Client: The target is Thioredoxin-3: MSKVIHVTSNEELDKYLQHQRVVVDFSAEWCGPCRAIAPVFDKLSNEFTTFTFVHVDIDKVNTHPIVKEIRSVPTFYFYVNGAKVSEFSGANEATLRSTLEANI

The starting nanobody is: QVQLVESGGGLVQAGGSLRLSCAASGITFSDYSMAWYRQDPGKQRALVARIYTDGSTDYDDSVKGRFTISRDNAKNTVHLQMNSLKPEDTAVYYCNARDSNFGEFYWGQGTQVTVSS

Folding the sequences together gives this model.
């Protein structure tokens, strides 16, 4: 059962970034690697229940300052208590898991 | 270092024509779909036209029959021929490149097009 929140607006993204622990998947519909990692992100959302899992389509939320920073997809940002603590790009399950584990 | 550099914008009277060019460097150009977007003040960027790696194209309905996108893979350029220009075509025009296989994408800095009535 996926617990991934698909945001569609700047206000929605800002709301969830206020949660205690957040991981954001910046993604695009045209992106093959984004499609490949999506099931992994869904699975991890059920394993790491202290994190809020957020999905952002960079083409639909394209005026947000954070989205404007994104230069490749998928890109994952990790927030703890409102501060970005880690980021990486690419569809890498091992990196995604280890980064979540490091920030519990 | 990847660069997309737009040129060809300017001021033109309604009914006139402009040709935008975008020169790409630092990418394997033939692997990228290329596009023109435009942005009105206070609005999100909107797709104008896209040309895929196989040469097929998509256009926004508001520009069909007036605008033509083309690419020259030998020169690493994409062009937008804009005919029968209207004041509502006034916007900043951005070149965009994306590679769906690796999820890489780039934007140019934009070129202003102003169509006076």
């Amino acid at each position: 059962m996926s617990k991934v929140i698909h945001v569609t607006s700047n206000e929605e993204l800002d709301k969830y970034l206020q949660h205690q622990r957040v991981v954001v998947d910046f993604s695009a519909e045209w992106c093959g690697p984004c499609r490949a990692i999506a099931p992994v992100f869904d699975k991890l959302s059920n394993e790491f229940t202290t994190f809020t899992f957020v999905h952002v389509d960079i083409d639909k939320v394209n005026t947000h300052p954070i989205v404007k920073e994104i230069r490749s997809v998928p890109t994952f940002y990790f927030y703890v208590n409102g501060a970005k603590v880690s980021e990486f790009s690419g569809a890498n399950e091992a990196t995604l898991r280890s980064t979540l584990e490091a920030n519990i | 270092q990847v660069q997309l550099v737009e040129s060809g914008g300017g001021l033109v009277q309604a009914g006139g024509s402009l040709r935008l060019s975008c020169a790409a460097s630092g990418i394997t150009f033939s692997d990228y779909s290329m596009a023109w977007y435009r942005q009105d003040p206070g609005k999100q960027r909107a797709l104008v036209a896209r040309i895929y790696t196989d040469g097929s194209t998509d256009y926004d309905d508001s520009v069909k029959g007036r605008f033509t996108i083309s690419r020259d893979n030998a020169k690493n350029t994409v062009h937008l021929q804009m005919n029968s220009l209207k004041p509502e075509d006034t916007a900043v025009y951005y070149c965009n490149a994306r590679d769906s296989n690796f999820g890489e994408f780039y934007w140019g800095q934009g070129t202003q097009v102003t169509v006076s009535s």

Consultant: All the structures and effects discussed here come from computation, and none from laboratory measurement.

Client: Numbering each chain sequentially, what does F102W in the nanobody's CDR3 loop do?

Consultant: This mutant is predicted to bind more weakly. F102 only grazes the target's P33 and V73, and with tryptophan there the nanobody has no dependable placement on the target. The larger ring may be hard to accommodate at the edge of the interface. The starting sequence remains the working design.

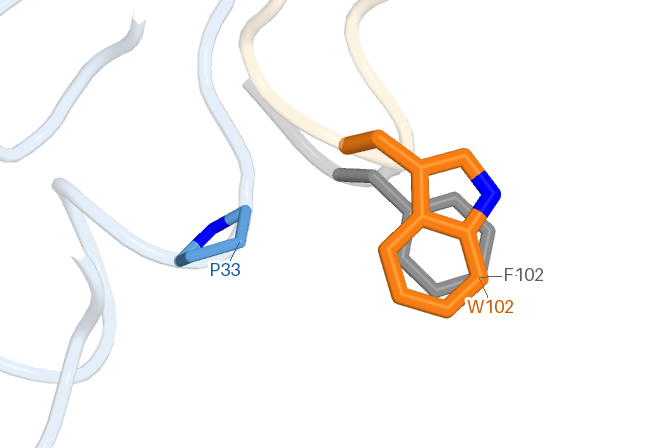
F102W near target P33, with the old side chain in gray, the new one in orange and the target residue in blue. The close-ups each come from a single predicted structure, whose polar contacts are dashed; the text goes by what most predictions agree on, which may be fewer bonds.

Client: What about G103A+F105Y, further along that loop?

Consultant: Predicted binding is much weaker, so neither substitution is kept. The nanobody's G103 makes a backbone-to-backbone hydrogen bond with target V73, while its F105 nestles against target W30, I58, I70, R71, S72 and V73. The mutant yields no reliable complex. An added methyl could disturb the backbone pairing, or a hydroxyl could be unwelcome in that largely nonpolar patch, but their effects cannot be separated here.

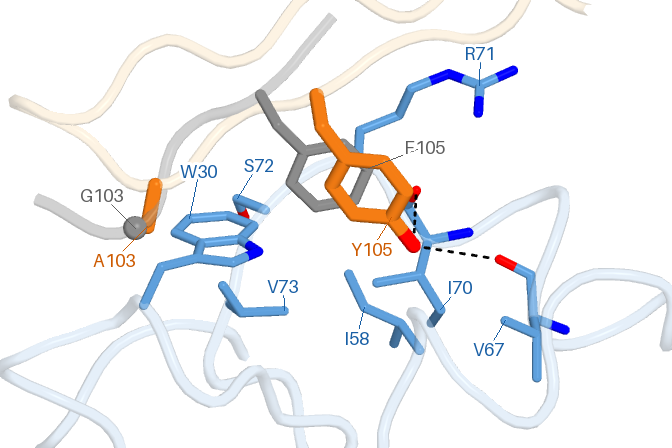
G103A+F105Y with target W30, I58, V67, I70, R71, S72 and V73.

Client: How does G103F fare?

Consultant: It is a poorer predicted binder and is set aside. Glycine pairs its backbone with target V73, whereas the phenylalanine mutant is placed too uncertainly for contacts to be assigned. Glycine allows backbone shapes that other residues resist, which may matter in the loop as it stands.

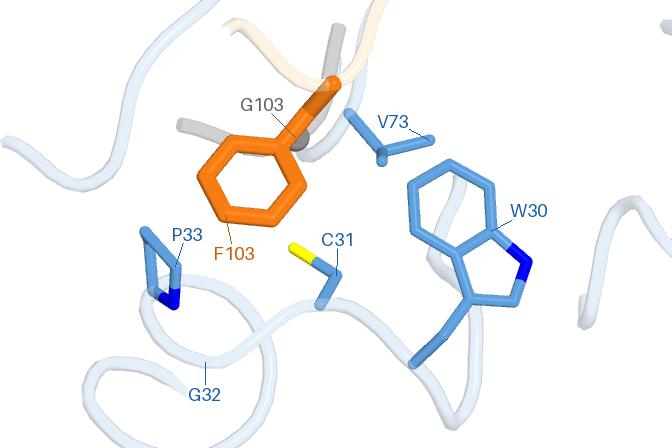
G103F beside target W30, C31, G32, P33 and V73.

Client: And F105G?

Consultant: That is predicted to impair binding severely. Glycine removes the entire ring that lies against the target's W30, I58 and the stretch from I70 to V73, and no clear binding arrangement remains. This suggests that F105 is a hydrophobic anchor, and it stays.

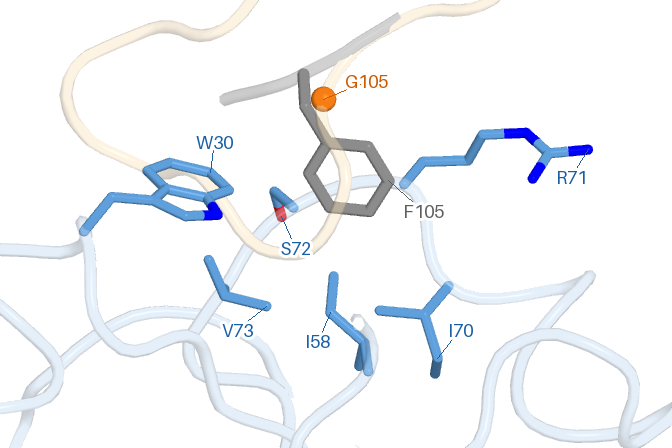
F105G laid onto the earlier design's pose, with target W30, I58 and I70 through V73.

Client: What happens with E104L, also in CDR3?

Consultant: The mutant is predicted to bind more tightly and becomes the working design. E104 has only glancing contact with target W30, R71 and S72, and leucine still just brushes W30 and S72. Those contacts do little to explain the gain. Possibly an uncharged side chain is easier to shield from water at the interface rim, even with a target arginine nearby.

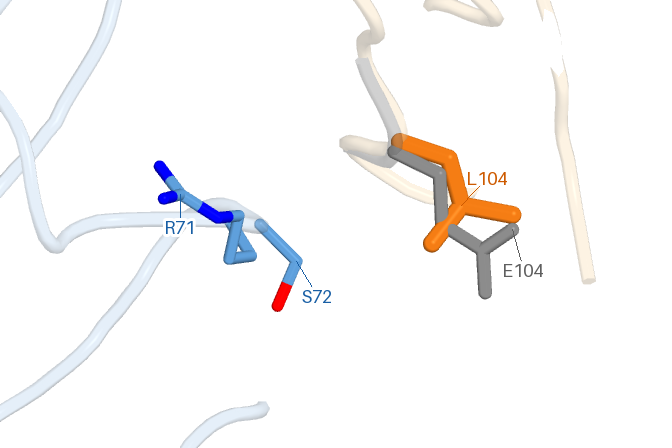
E104L next to target R71 and S72.

Client: With L104 in place, what does the CDR3 pair S100Y+G103F do?

Consultant: Together they are predicted to boost binding, and both are carried forward. Y100 rests on target W30 as the serine does, although the backbone hydrogen bond to target G32 is lost. F103 preserves the backbone bond to target V73 and adds packing against W30, C31, P33 and V73, a nonpolar surface well suited to an aromatic ring.

The nanobody's framework residue Q44 also changes partners, gaining a hydrogen bond to target N10 and packing against K60 and V61 in place of N62. Since G103F alone is unfavorable in the starting design, its value may depend on Y100, L104 or both, and neither new substitution can take sole credit.

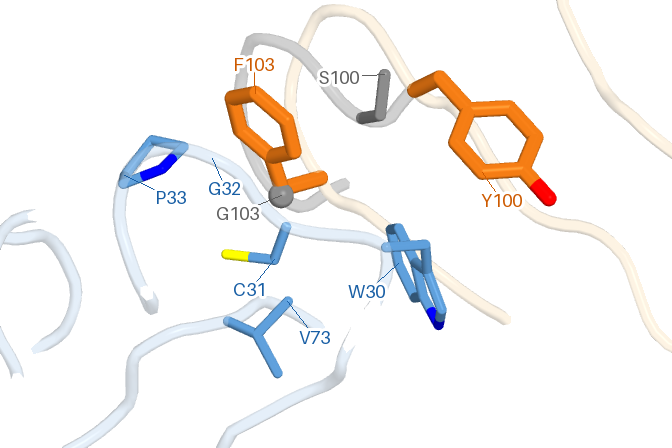
S100Y+G103F with target W30, C31, G32, P33 and V73.

Client: What is the prediction for F105W on this background?

Consultant: Far weaker predicted binding, so the working design is unchanged. Here F105 sits against target W30, I58, I70, R71 and S72, and its backbone hydrogen bonds with that of R71. Tryptophan leaves no trustworthy model of the complex. It is aromatic too, so the likely problem is the size or shape of its double ring.

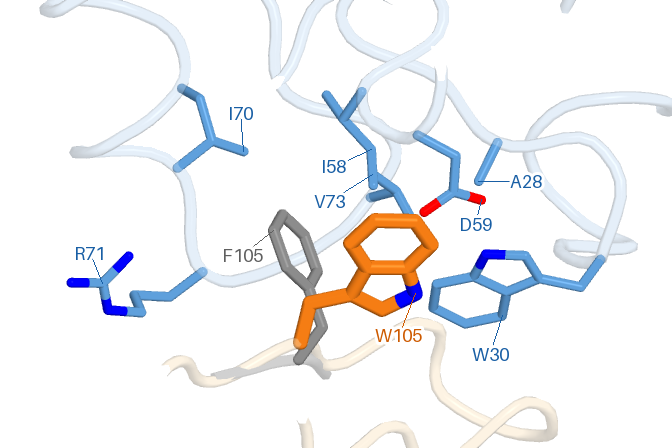
F105W superimposed on the earlier design's pose, among target residues including W30, I58, D59, I70 and V73.

Client: And F105G, now that the loop carries Y100, F103 and L104?

Consultant: Again it is a much poorer predicted binder, and it is dropped. Without the ring against target W30, I58 and I70, the nanobody finds no settled position. The new hydrophobic residues nearby apparently cannot stand in for F105.

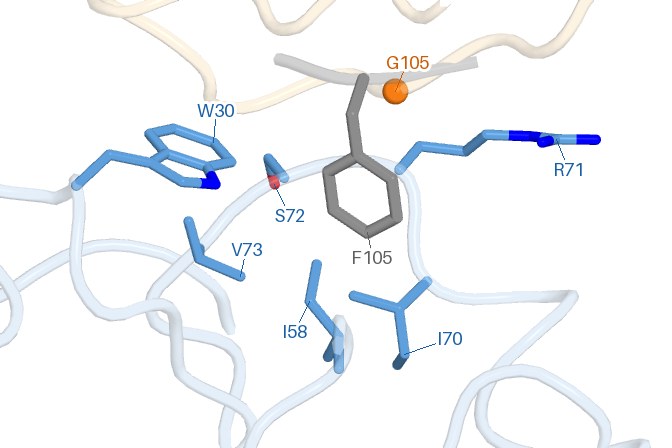
F105G with target W30, I58, I70, R71, S72 and V73.

Client: What comes of Y100E+F103V?

Consultant: The pair is predicted to diminish binding sharply, so Y100 and F103 stay. Both rings lean on target W30, and F103 also covers C31, P33 and V73. The mutant's contacts cannot be assigned with confidence. Glutamate brings charge to a nonpolar surface, while valine is shorter and branches close to the backbone, so either or both could be responsible.

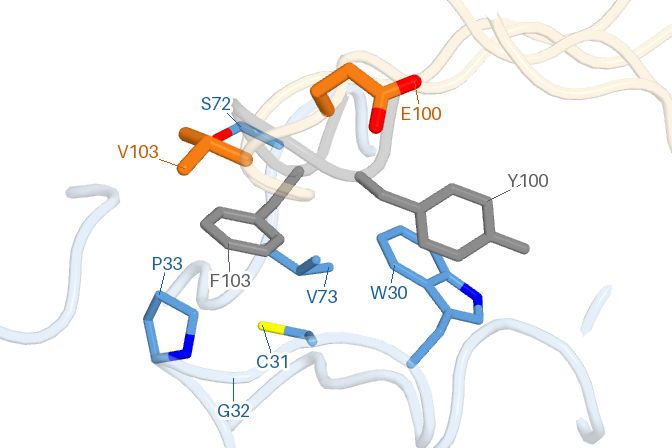
Y100E+F103V near target W30 through P33, S72 and V73.

Client: How about Y100F, which removes just a hydroxyl?

Consultant: It is predicted to bind far more weakly, and tyrosine is retained. Phenylalanine still lies against target W30, while elsewhere the nanobody's Q44 loses its packing with target T63. No hydrogen bond is evident for the tyrosine hydroxyl, so the local contacts do not explain so large a drop.

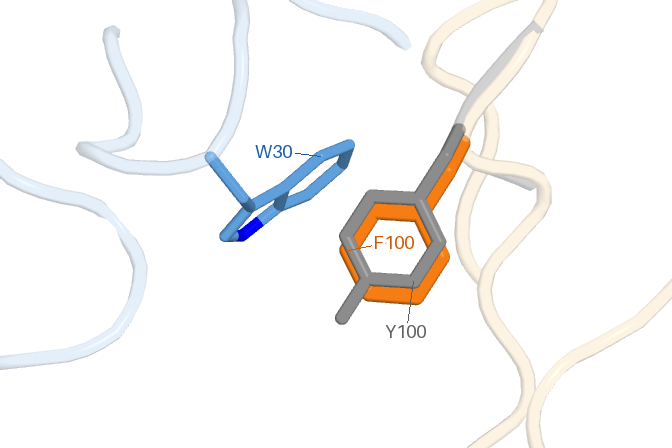
Y100F beside target W30.

Client: What does F103Q do?

Consultant: Predicted binding becomes much weaker, and the substitution is rejected. F103 covers target W30, C31, P33 and V73, but with glutamine no convincing complex emerges. Glutamine could in principle make the same backbone bond to V73, which suggests that this version of the loop relies on the ring's nonpolar packing.

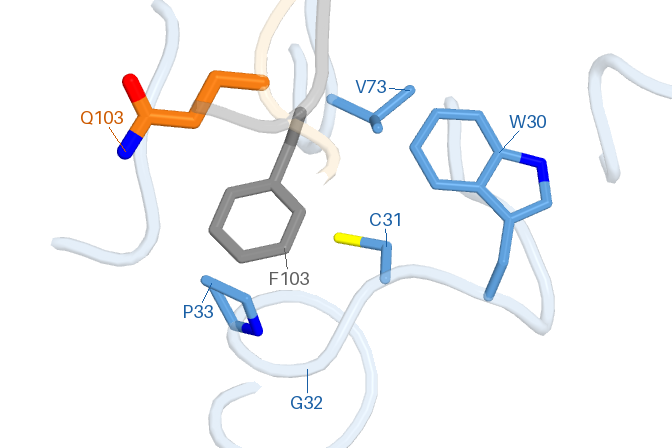
F103Q facing target W30, C31, G32, P33 and V73.

Client: And F103A+F105L?

Consultant: This mutant is a far poorer predicted binder, so both phenylalanines remain. In the working design they share target W30 and make backbone bonds to target V73 and R71, respectively. With alanine and leucine, the binding mode is unresolved. Both replacements are nonpolar, so hydrophobic character alone seems insufficient, though the loss cannot be divided between them.

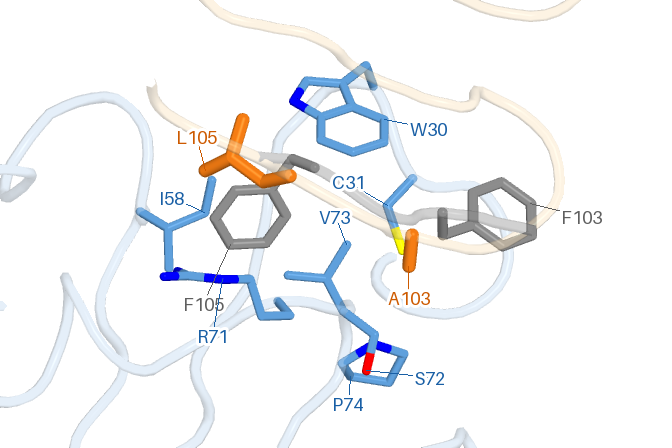
F103A+F105L laid onto the earlier design's pose, with target W30, C31, I58 and R71 through P74.

Client: What about L104F, between those two rings?

Consultant: It is predicted to impair binding greatly. In the working design L104 fits against target S72, whereas the phenylalanine mutant has no well-defined position on the target. A broad, rigid ring may crowd this spot or distort the neighboring backbone bonds. Leucine is kept.

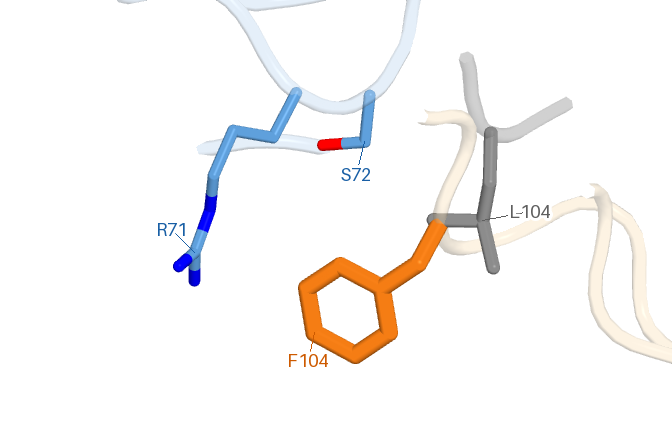
L104F alongside target R71 and S72.

Client: How does F102L turn out?

Consultant: It is a better predicted binder and becomes the working design. Neither the old phenylalanine nor the new leucine touches the target consistently, so direct contacts do not account for this. Given the loss with tryptophan, a smaller side chain here may help the loop settle into its bound shape.

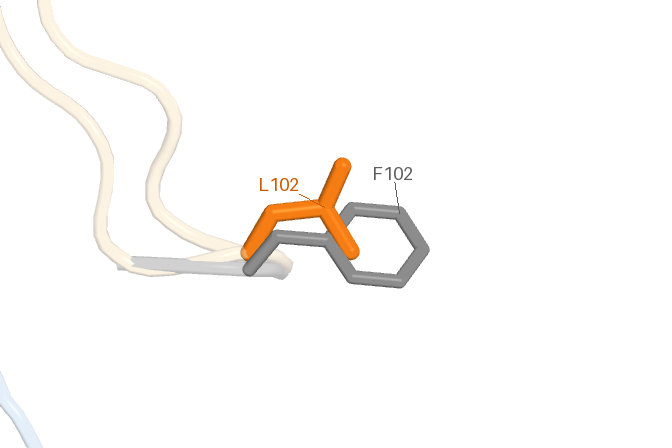
F102L, with no target residue close enough to be drawn.

Client: What is the effect of F105D?

Consultant: Binding is predicted to be drastically weaker, and F105 is retained. Its ring meets target W30, I58 and I70 through V73, with a backbone bond to R71, while aspartate gives no credible arrangement. Burying a small charged group among those nonpolar side chains is probably costly, whatever attraction R71 might offer.

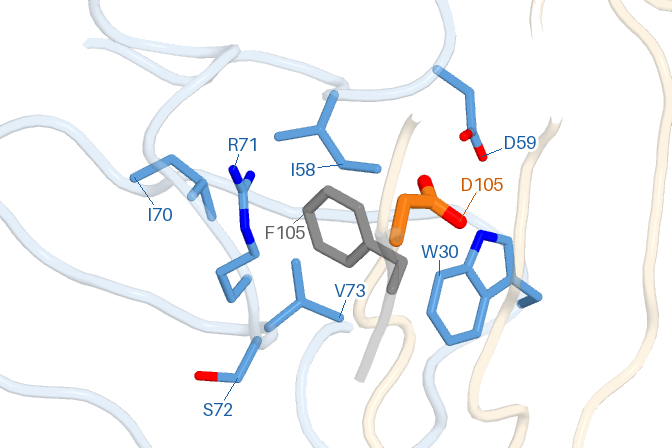
F105D superimposed on the earlier design's pose, with target W30, I58, D59 and I70 through V73.

Client: And D99N, earlier in CDR3?

Consultant: This substitution is predicted to improve binding and joins the working design. Aspartate and asparagine both merely skim target W30, so the contacts offer no explanation. Removing a negative charge while keeping nearly the same shape might favor the loop's conformation or its electrostatic fit.

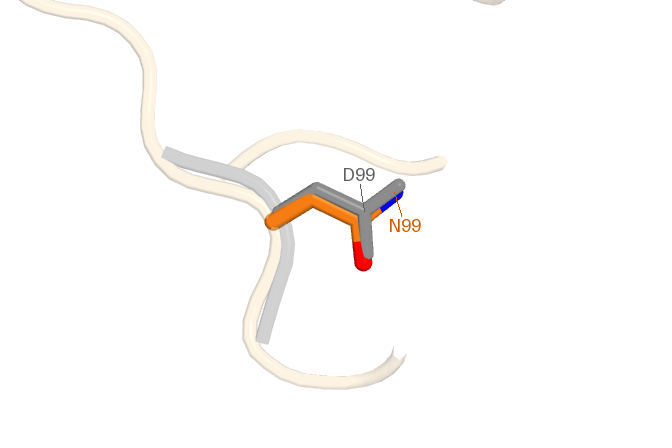
D99N, with no target residue near enough to appear.

Client: What does R98F, next to it, do?

Consultant: It is predicted to diminish binding greatly, so arginine stays. The nanobody's R98 lies against target W30 and forms a salt bridge with target D59, and the mutant cannot be placed reliably. Phenylalanine might supply packing but cannot pair with an acid, which plausibly explains the loss.

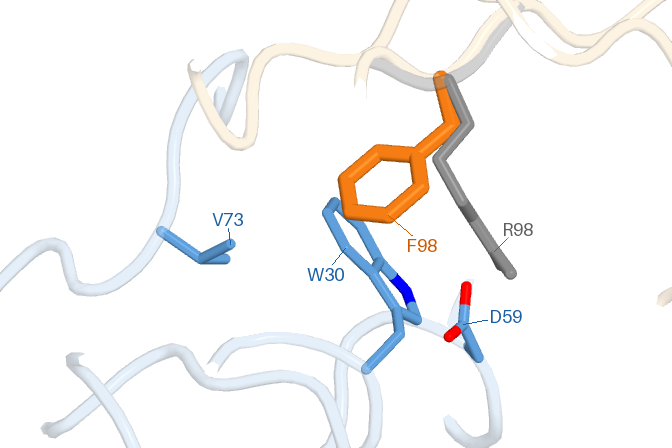
R98F laid onto the earlier design's pose, with target W30, D59 and V73.

Client: Which design comes out best overall?

Consultant: The one carrying D99N+S100Y+F102L+G103F+E104L. It is predicted to bind far more tightly than the starting nanobody, and its interface is modelled with confidence.

Its sequence is: QVQLVESGGGLVQAGGSLRLSCAASGITFSDYSMAWYRQDPGKQRALVARIYTDGSTDYDDSVKGRFTISRDNAKNTVHLQMNSLKPEDTAVYYCNARNYNLFLFYWGQGTQVTVSS

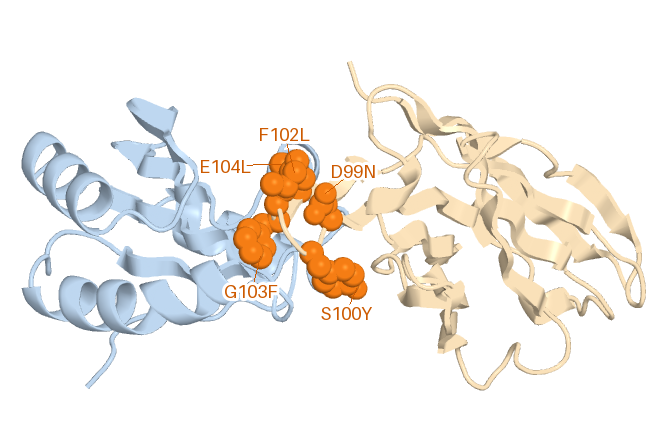
The whole final complex, with the target pale blue, the nanobody pale orange and the side chains that differ from the start as orange spheres.

Client: So what does this target want from a binder?

Consultant: The predictions favor a CDR3 that gathers R98, Y100, F103 and F105 around target W30 and pairs its backbone with target R71 and V73. On the nanobody, that means phenylalanine at 105 for the patch around target I58 and I70, and arginine at 98 to reach target D59. Phenylalanine at 103 covers target C31 and P33, but is favored only in the loop that also has tyrosine at 100 and leucine at 104.

At the nanobody's margins, leucine at 102 and asparagine at 99 are preferred despite little direct contact. In the final model its Y106 rests on target R71, while framework Q44 and R45 add hydrogen bonds around target N10, N62 and T63, though no mutant probes those three nanobody positions.

The predictions argue against shrinking, enlarging or charging the side chain at 105, trading the ring at 103 for a polar group, removing the hydroxyl at 100 or giving up the salt bridge at 98. They also disfavor tryptophan at 102 and phenylalanine at 104, so aromatic bulk appears useful only at particular positions.